The surface that the binder covers on this target, a PPOX class F420-dependent oxidoreductase from Anaerolineae, combines a helical stretch rich in hydrophobic side chains with neighbouring strands and loops.

The target sequence is: MSPATQAPFDSLKGENFIRLTTFRKNGTPVPTPVWFARDGDRLIVTTSSKAGKVKRLRHTPHVQLIASGPSGNPRQNATHIEAQAHFLPESQFTYAENALSRKYTWQYALIRLLHRLRGGAKATYFEIRPWAEV

The starting design is a helical minibinder of 74 residues: SLLKIIVLLVIAEALYQAVKMPDDFTAYFMYFLQKVGKIYEKAKKEGNDEKGIKEVLDAQEEYRSYLRRRRRSQ

Predicted starting complex, target first:
């Protein structure tokens, strides 16, 4: 039998985009498409520190995600995955940057520029892990 | 080369437009960058800058069309 924990997010192998749904305090879902990097049993995502999803994640770490195209439309056979998102401490920022940079190379420099230009906000990073944690 | 200049101008415009959009547009912007990059590399490999320019401009129109639809749907 395989290990008790299956490789989380195997259904995302080969995907460049997910639709990440974060929730307002009142439970209202807010879906947004994001880029991600797989890192072992977790996903790493970067966003602007001023993004609305950052504020929503401070209220609740609960998220849903689904494999999607670049516009956020779910893939036809994809299913929603329940997950939790937690901000990475600054001590892990370089590691997170390296994971994303290995996947996206020079394009990652433009992502960082875009984050900076959208209001001078710094980039931030969070990890996504499976929701059903023992 | 003319292709390289056009690619740089197209990417600069795409970035400028992406700055004005909500954060959820970032994924599509990155998709666009990958698409343009692939067109550029293919044109270099095949030695056909004219075709590459046409394909980049076509991709730019697709990006602009999506941007317009996104604004109306929000």
């Amino acid at each position: 039998m395989s290990p008790a924990t299956q490789a989380p997010f195997d259904s995302l192998k080969g995907e460049n985009f997910i639709r990440l749904t974060t929730f307002r305090k009142n439970g209202t879902p807010v879906p947004t498409p994001v880029w991600f990097a797989r890192d072992g049993d977790r996903l790493i995502v970067t966003t602007s520190s001023k993004a609305g999803k950052v504020k929503r994640l401070r209220h609740t770490p609960h998220v849903q995600l689904i494999a999607s195209g670049p516009s956020g439309n779910p893939r036809q056979n994809a299913t929603h995955i329940e997950a939790q998102a937690h901000f990475l401490p600054e001590s892990q920022f370089t590691y997170a940057e390296n994971a994303l940079s290995r996947k996206y190379t020079w394009q990652y420099a433009l992502i960082r520029l875009l984050h900076r230009l959208r209001g001078g906000a710094k980039a931030t990073y969070f990890e996504i892990r499976p929701w059903a944690e023992v | 080369s003319l292709l390289k200049i056009i690619v740089l101008l197209v990417i600069a415009e795409a970035l400028y437009q992406a700055v004005k959009m909500p954060d959820d547009f970032t994924a599509y912007f990155m998709y666009f960058l990958q698409k343009v990059g692939k067109i550029y590399e293919k044109a270099k490999k095949e030695g056909n800058d004219e075709k590459g320019i046409k394909e980049v401009l076509d991709a730019q129109e697709e990006y602009r069309s999506y941007l317009r639809r996104r604004r109306r749907s929000q």

All structures and outcomes here are computed, not measured. Each variant is made from the best design so far, called the reference, and compared with it. The starting design has no reliable placement on the target, so its contacts are unknown.

Q: What happens with Q to R at position 34, in the binder's second helix?

A: The variant ranks lower than the reference. It adds a positive charge, but no dependable pose shows what that charge meets.

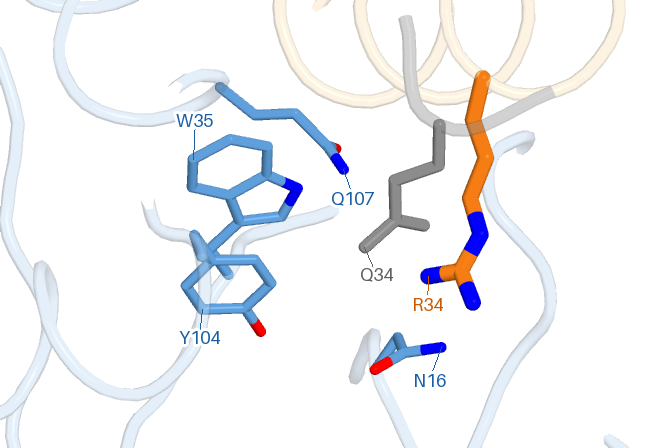
Q to R at position 34, with the old side chain gray, the new one orange, and target residues N16, W35, Y104 and Q107 blue. Only one of the repeated predictions is pictured each time, with dashes for its possible hydrogen bonds; the discussion ignores those that don't recur across predictions.

Q: How does V to I at position 19, in the first helix, fare?

A: The predicted effect is negative. The side chain grows by one carbon, and the binder's placement stays uncertain.

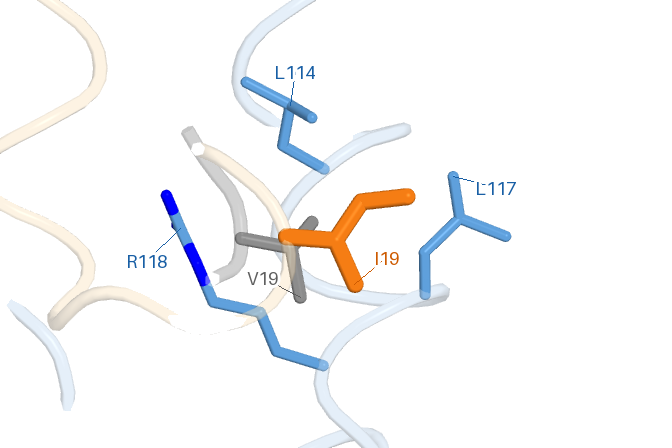
V to I at position 19, with target residues L114, L117 and R118.

Q: What about D to Q at position 23, in the second helix?

A: This mutation is predicted to destabilize the complex. Glutamine is longer and lacks the negative charge, but no contacts can be assigned to it.

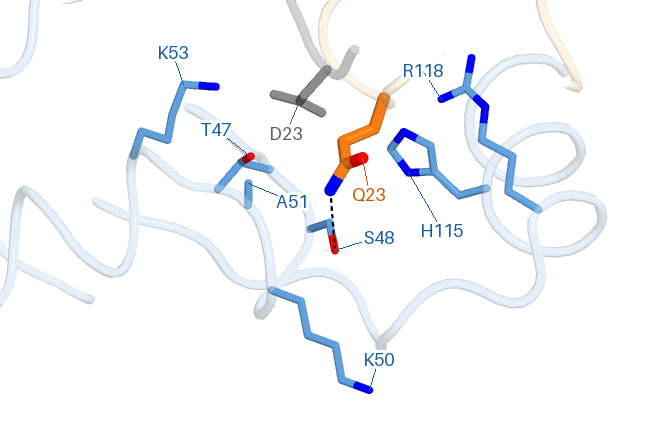
D to Q at position 23, with target residues including T47, S48 and K53.

Q: What follows from F to K at position 29, in the same helix?

A: It ranks lower. Trading an aromatic ring for a charge may cost hydrophobic packing, though there is no trustworthy pose to confirm this.

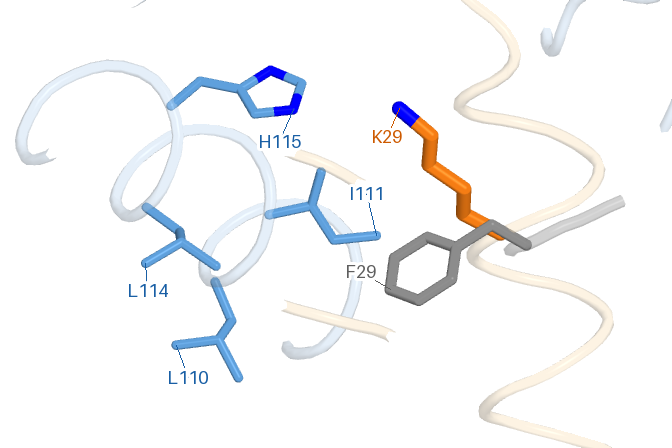
F to K at position 29, with target residues L110, I111, L114 and H115.

Q: How does A to W at position 27, also in the second helix, compare?

A: Its predicted effect is negative. Tryptophan may need more room than this position offers, but its contacts are unknown.

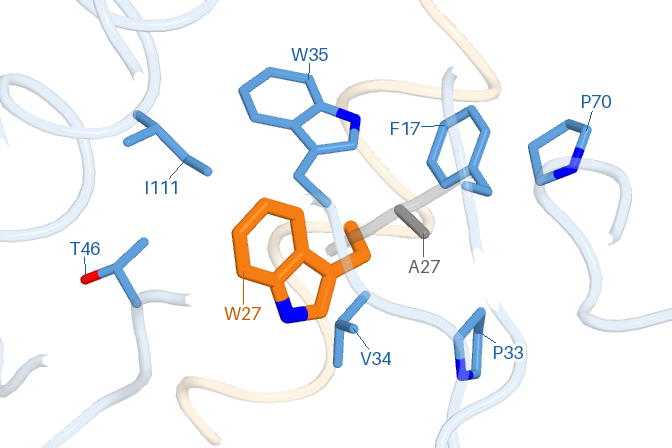
A to W at position 27, with target residues including F17, P33 and V34.

Q: And an exchange of aromatic residues next door, Y to W at position 28?

A: The variant ranks lower. Its pose is unresolved, and so is the cause.

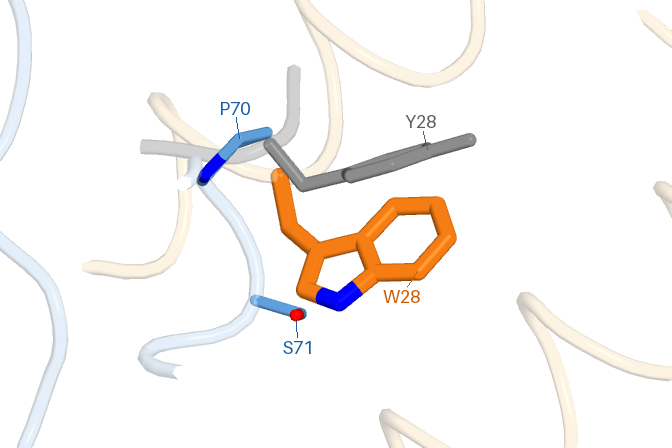
Y to W at position 28, with target residues P70 and S71.

Q: What does Y to A at position 40, farther along the second helix, do?

A: The ranking is about the same, and the mutation is not kept. The ring seems to matter little in this still unplaced binder.

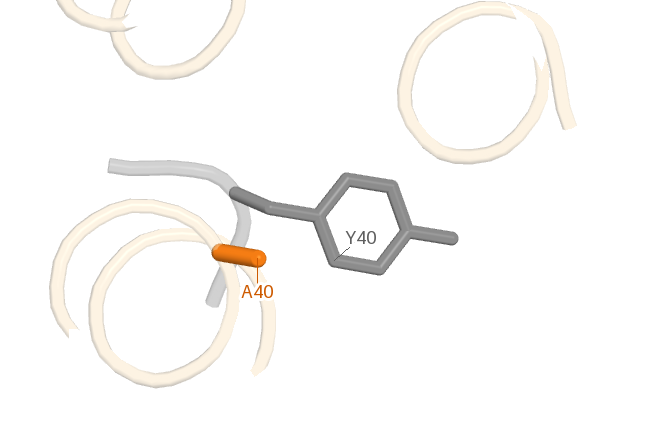
Y to A at position 40, with no target residue near enough to draw.

Q: What if the first helix takes V to F at position 19?

A: The predicted effect is roughly neutral, so valine stays. The pose remains doubtful, and size alone cannot explain why phenylalanine is tolerated when isoleucine is not.

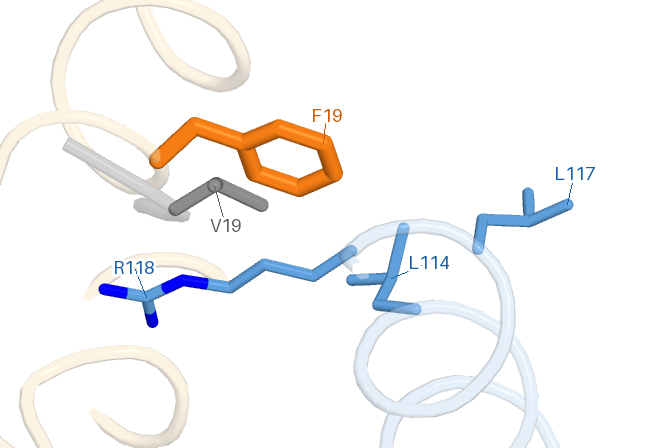
V to F at position 19, with target residues L114, L117 and R118.

Q: How does F to V at position 25, in the second helix, turn out?

A: It is predicted to destabilize the complex. No contacts can be trusted, but valine is smaller and less suited to a helix, and either could matter.

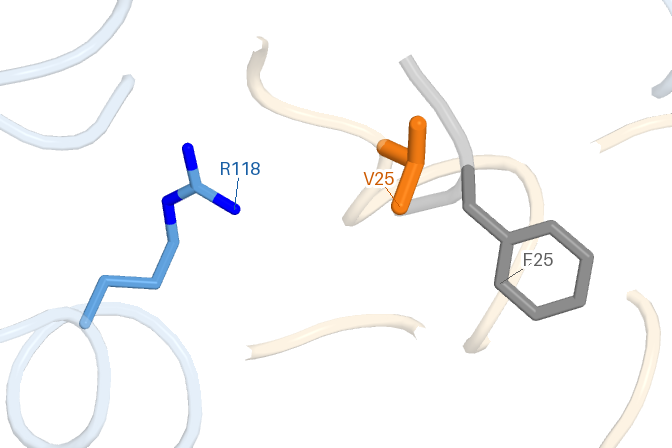
F to V at position 25, with target residue R118.

Q: What comes of L to V at position 15, in the first helix?

A: The variant ranks lower, again without a clear placement. Shorter reach or a less stable helix is a possible cause.

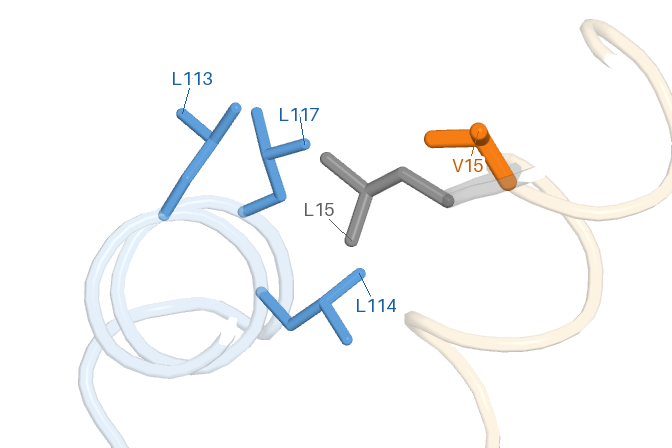
L to V at position 15, with target residues L113, L114 and L117.

Q: What about D to L at position 24, early in the second helix?

A: The predicted effect is negative. Contacts cannot be read, although acidic residues often support the start of a helix, and leucine may forfeit that benefit.

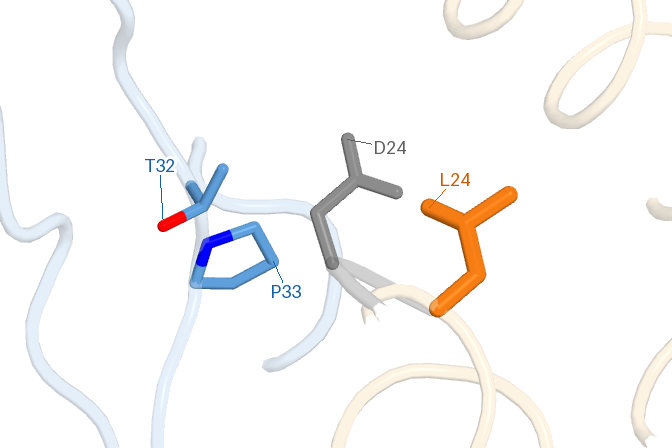
D to L at position 24, with target residues T32 and P33.

Q: And D to E at position 24?

A: This variant ranks about level with the reference and is not adopted. Its pose is uncertain too, but the contrast with leucine suggests that the position prefers an acidic, or at least polar, side chain.

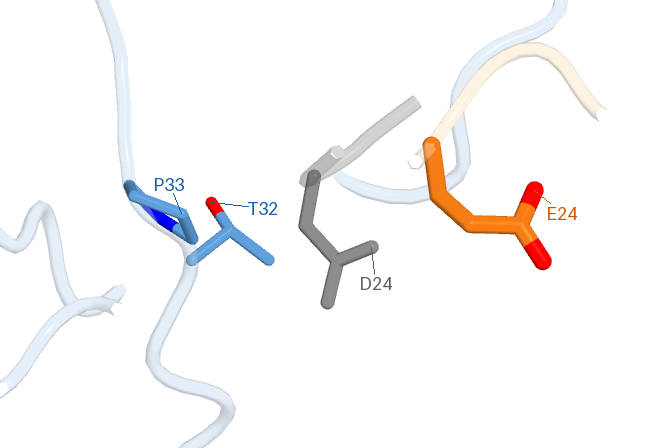
D to E at position 24, with target residues T32 and P33.

Q: What happens with D to E at position 23?

A: The variant ranks higher and becomes the reference. The binder now has a credible pose, in which its E23 forms salt bridges with target K53 and R56, hydrogen bonds to the backbone of G52 and K53, and lies against T32, G52 and K53. Glutamine has similar length without the charge, and aspartate has the charge with less reach, so the gain probably needs both properties.

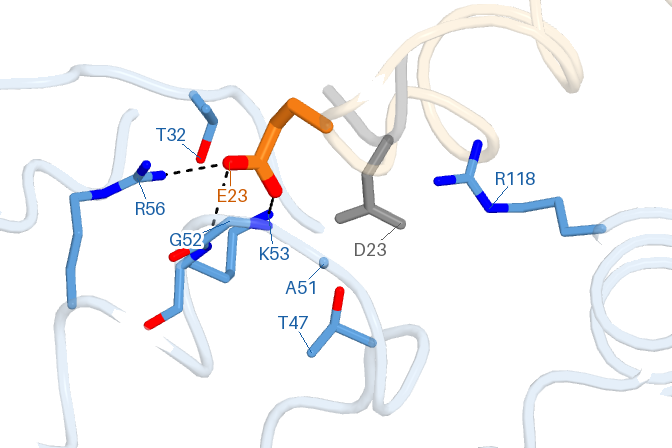
D to E at position 23, with target residues including T32, G52, K53 and R56.

Q: In this reference, binder F25 rests against target P33. What does F to V at position 25 do here?

A: It ranks lower, and the binder can no longer be placed reliably. Valine is unfavorable in both backgrounds, which suggests that phenylalanine supports the interface, the helix, or both.

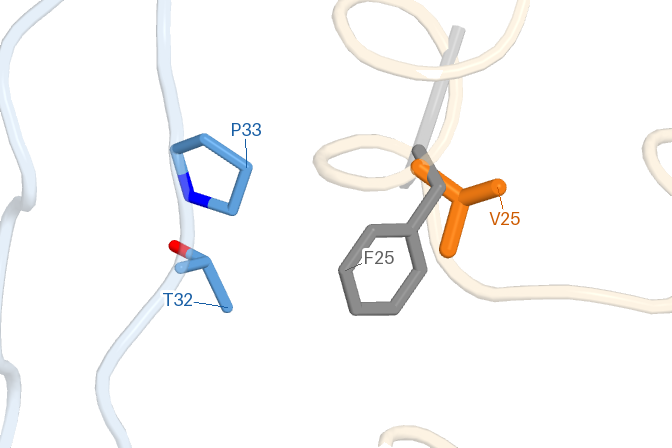
F to V at position 25, laid onto the earlier design's pose, with target residues T32 and P33.

Q: Binder D24 hydrogen bonds to target T47 and H115 and to the backbone of S48, a residue it also packs against. How does D to L at position 24 fare now?

A: The predicted effect is strongly negative. The pose becomes uncertain, plausibly because a leucine side chain cannot make any of those hydrogen bonds.

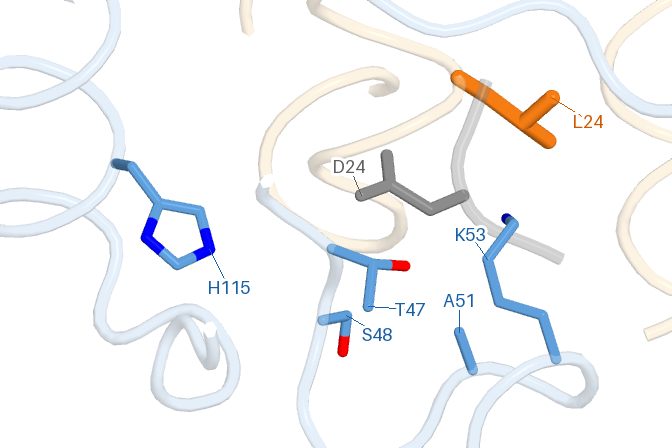
D to L at position 24, with target residues including T47, S48 and H115.

Q: Binder V19 touches target R118. What follows from V to A at position 19?

A: The mutation is predicted to stabilize the complex greatly, and it joins E23 in the new reference. A19 sits against target L117, and the pose shifts. Binder I11 gains contact with target W106, binder L15 with L113, and binder A18 with L114. Meanwhile E23 leaves target T32 and G52, and now hydrogen bonds to T47 and the backbone of S48.

Alanine is small and favors helices, so it may let the first helix settle along the target's hydrophobic side chains. Valine and isoleucine both branch next to the backbone, whereas phenylalanine is bulky without that branch. Shape and size together could thus explain the series, although the larger residues were tried before E23 was present.

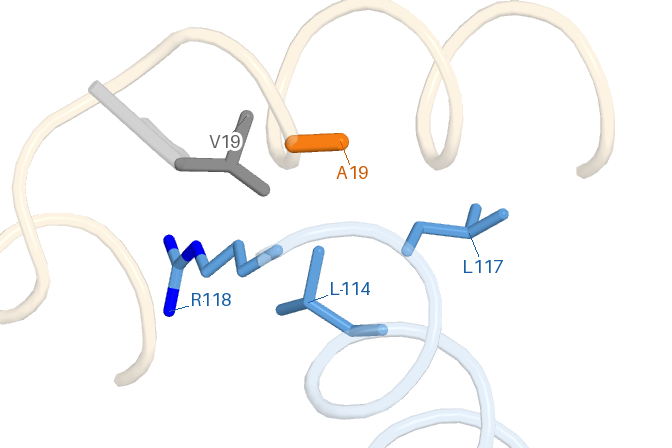
V to A at position 19, with target residues L114, L117 and R118.

Q: Binder Y28 lies against target P70. What does Y to M at position 28 change?

A: The ranking hardly moves, and the reference keeps tyrosine. M28 retains the contact with P70 and reaches target S71, while binder E23 loses its packing against S48. A flexible hydrophobic chain apparently serves this loop about as well as the ring does.

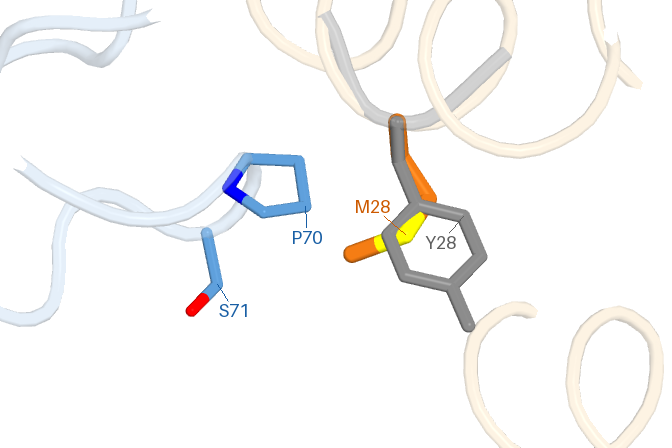
Y to M at position 28, with target residues P70 and S71.

Q: Binder Y31 contacts target F17 and P70. How does Y to K at position 31 compare?

A: It ranks far lower. K31 still touches P70 but loses F17. Elsewhere, binder I11 gains target L110, while E23 loses its hydrogen bonds to T47 and S48 and its packing against S48. Lysine is probably a poor substitute for a ring against F17, and the disturbance seems to spread along the helix.

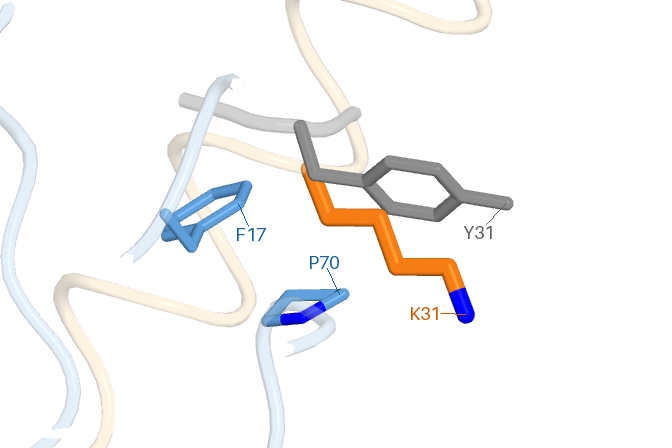
Y to K at position 31, with target residues F17 and P70.

Q: Binder P22, in the loop between the first and second helices, hydrogen bonds through its backbone to target R118. What comes of P to Y at position 22?

A: This is predicted to destabilize the complex severely. Y22 packs against target G52, their backbones hydrogen bond, and the binder moves. Its E23 regains target T32 and the salt bridges with K53 and R56 but loses the bond to T47, while binder I11 and L15 lose W106 and L113 respectively. Proline's rigidity may hold the helices in an arrangement whose hydrophobic packing is worth more than those salt bridges.

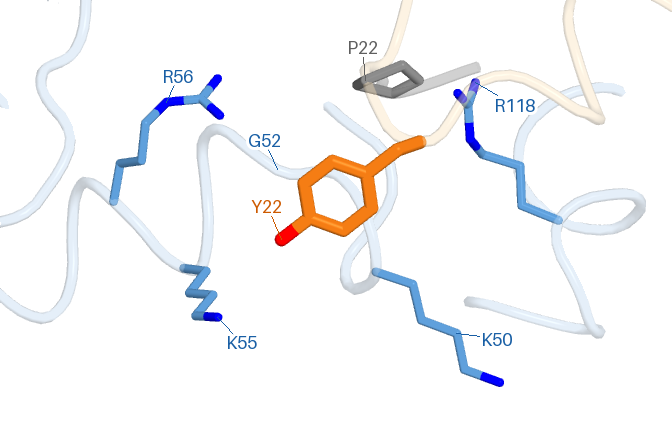
P to Y at position 22, with the old binder laid onto the new pose and target residues including G52, R56 and R118.

The best design carries D to E at position 23 and V to A at position 19. It ranks far higher than the start, and its interface is predicted with confidence.

Its sequence is: SLLKIIVLLVIAEALYQAAKMPEDFTAYFMYFLQKVGKIYEKAKKEGNDEKGIKEVLDAQEEYRSYLRRRRRSQ

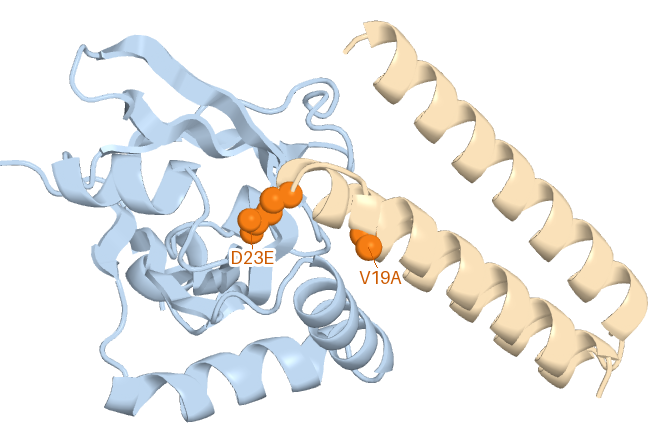
The whole final complex, with the target pale blue, the binder pale orange, and the side chains that differ from the start as orange spheres.

The predictions favor a binder that covers the target's helical patch with hydrophobic side chains. Binder I11, L15, A18 and A19 cover target W106, L113, L114 and L117, with alanine the preferred residue at position 19, and binder F29 and L33 extend the packing around target L110. Binder A27, M30 and Y31 gather around target F17. The comparisons favor a small residue at position 27, rings at 25, 29 and 31, and tyrosine or methionine at 28.

Around the binder's loop, the predictions favor polar contacts: glutamate at position 23 to reach target T47 and S48, an acidic neighbour at 24, and proline at 22. Target R118 is held there by binder T26 and the backbone of A18, M21 and P22. The changes they disfavor are lysine in place of the rings at 29 and 31, tryptophan at 27 or 28, valine at 15 or 25, isoleucine at 19, loss of the charge at 23 or 24, and tyrosine in place of the loop's proline.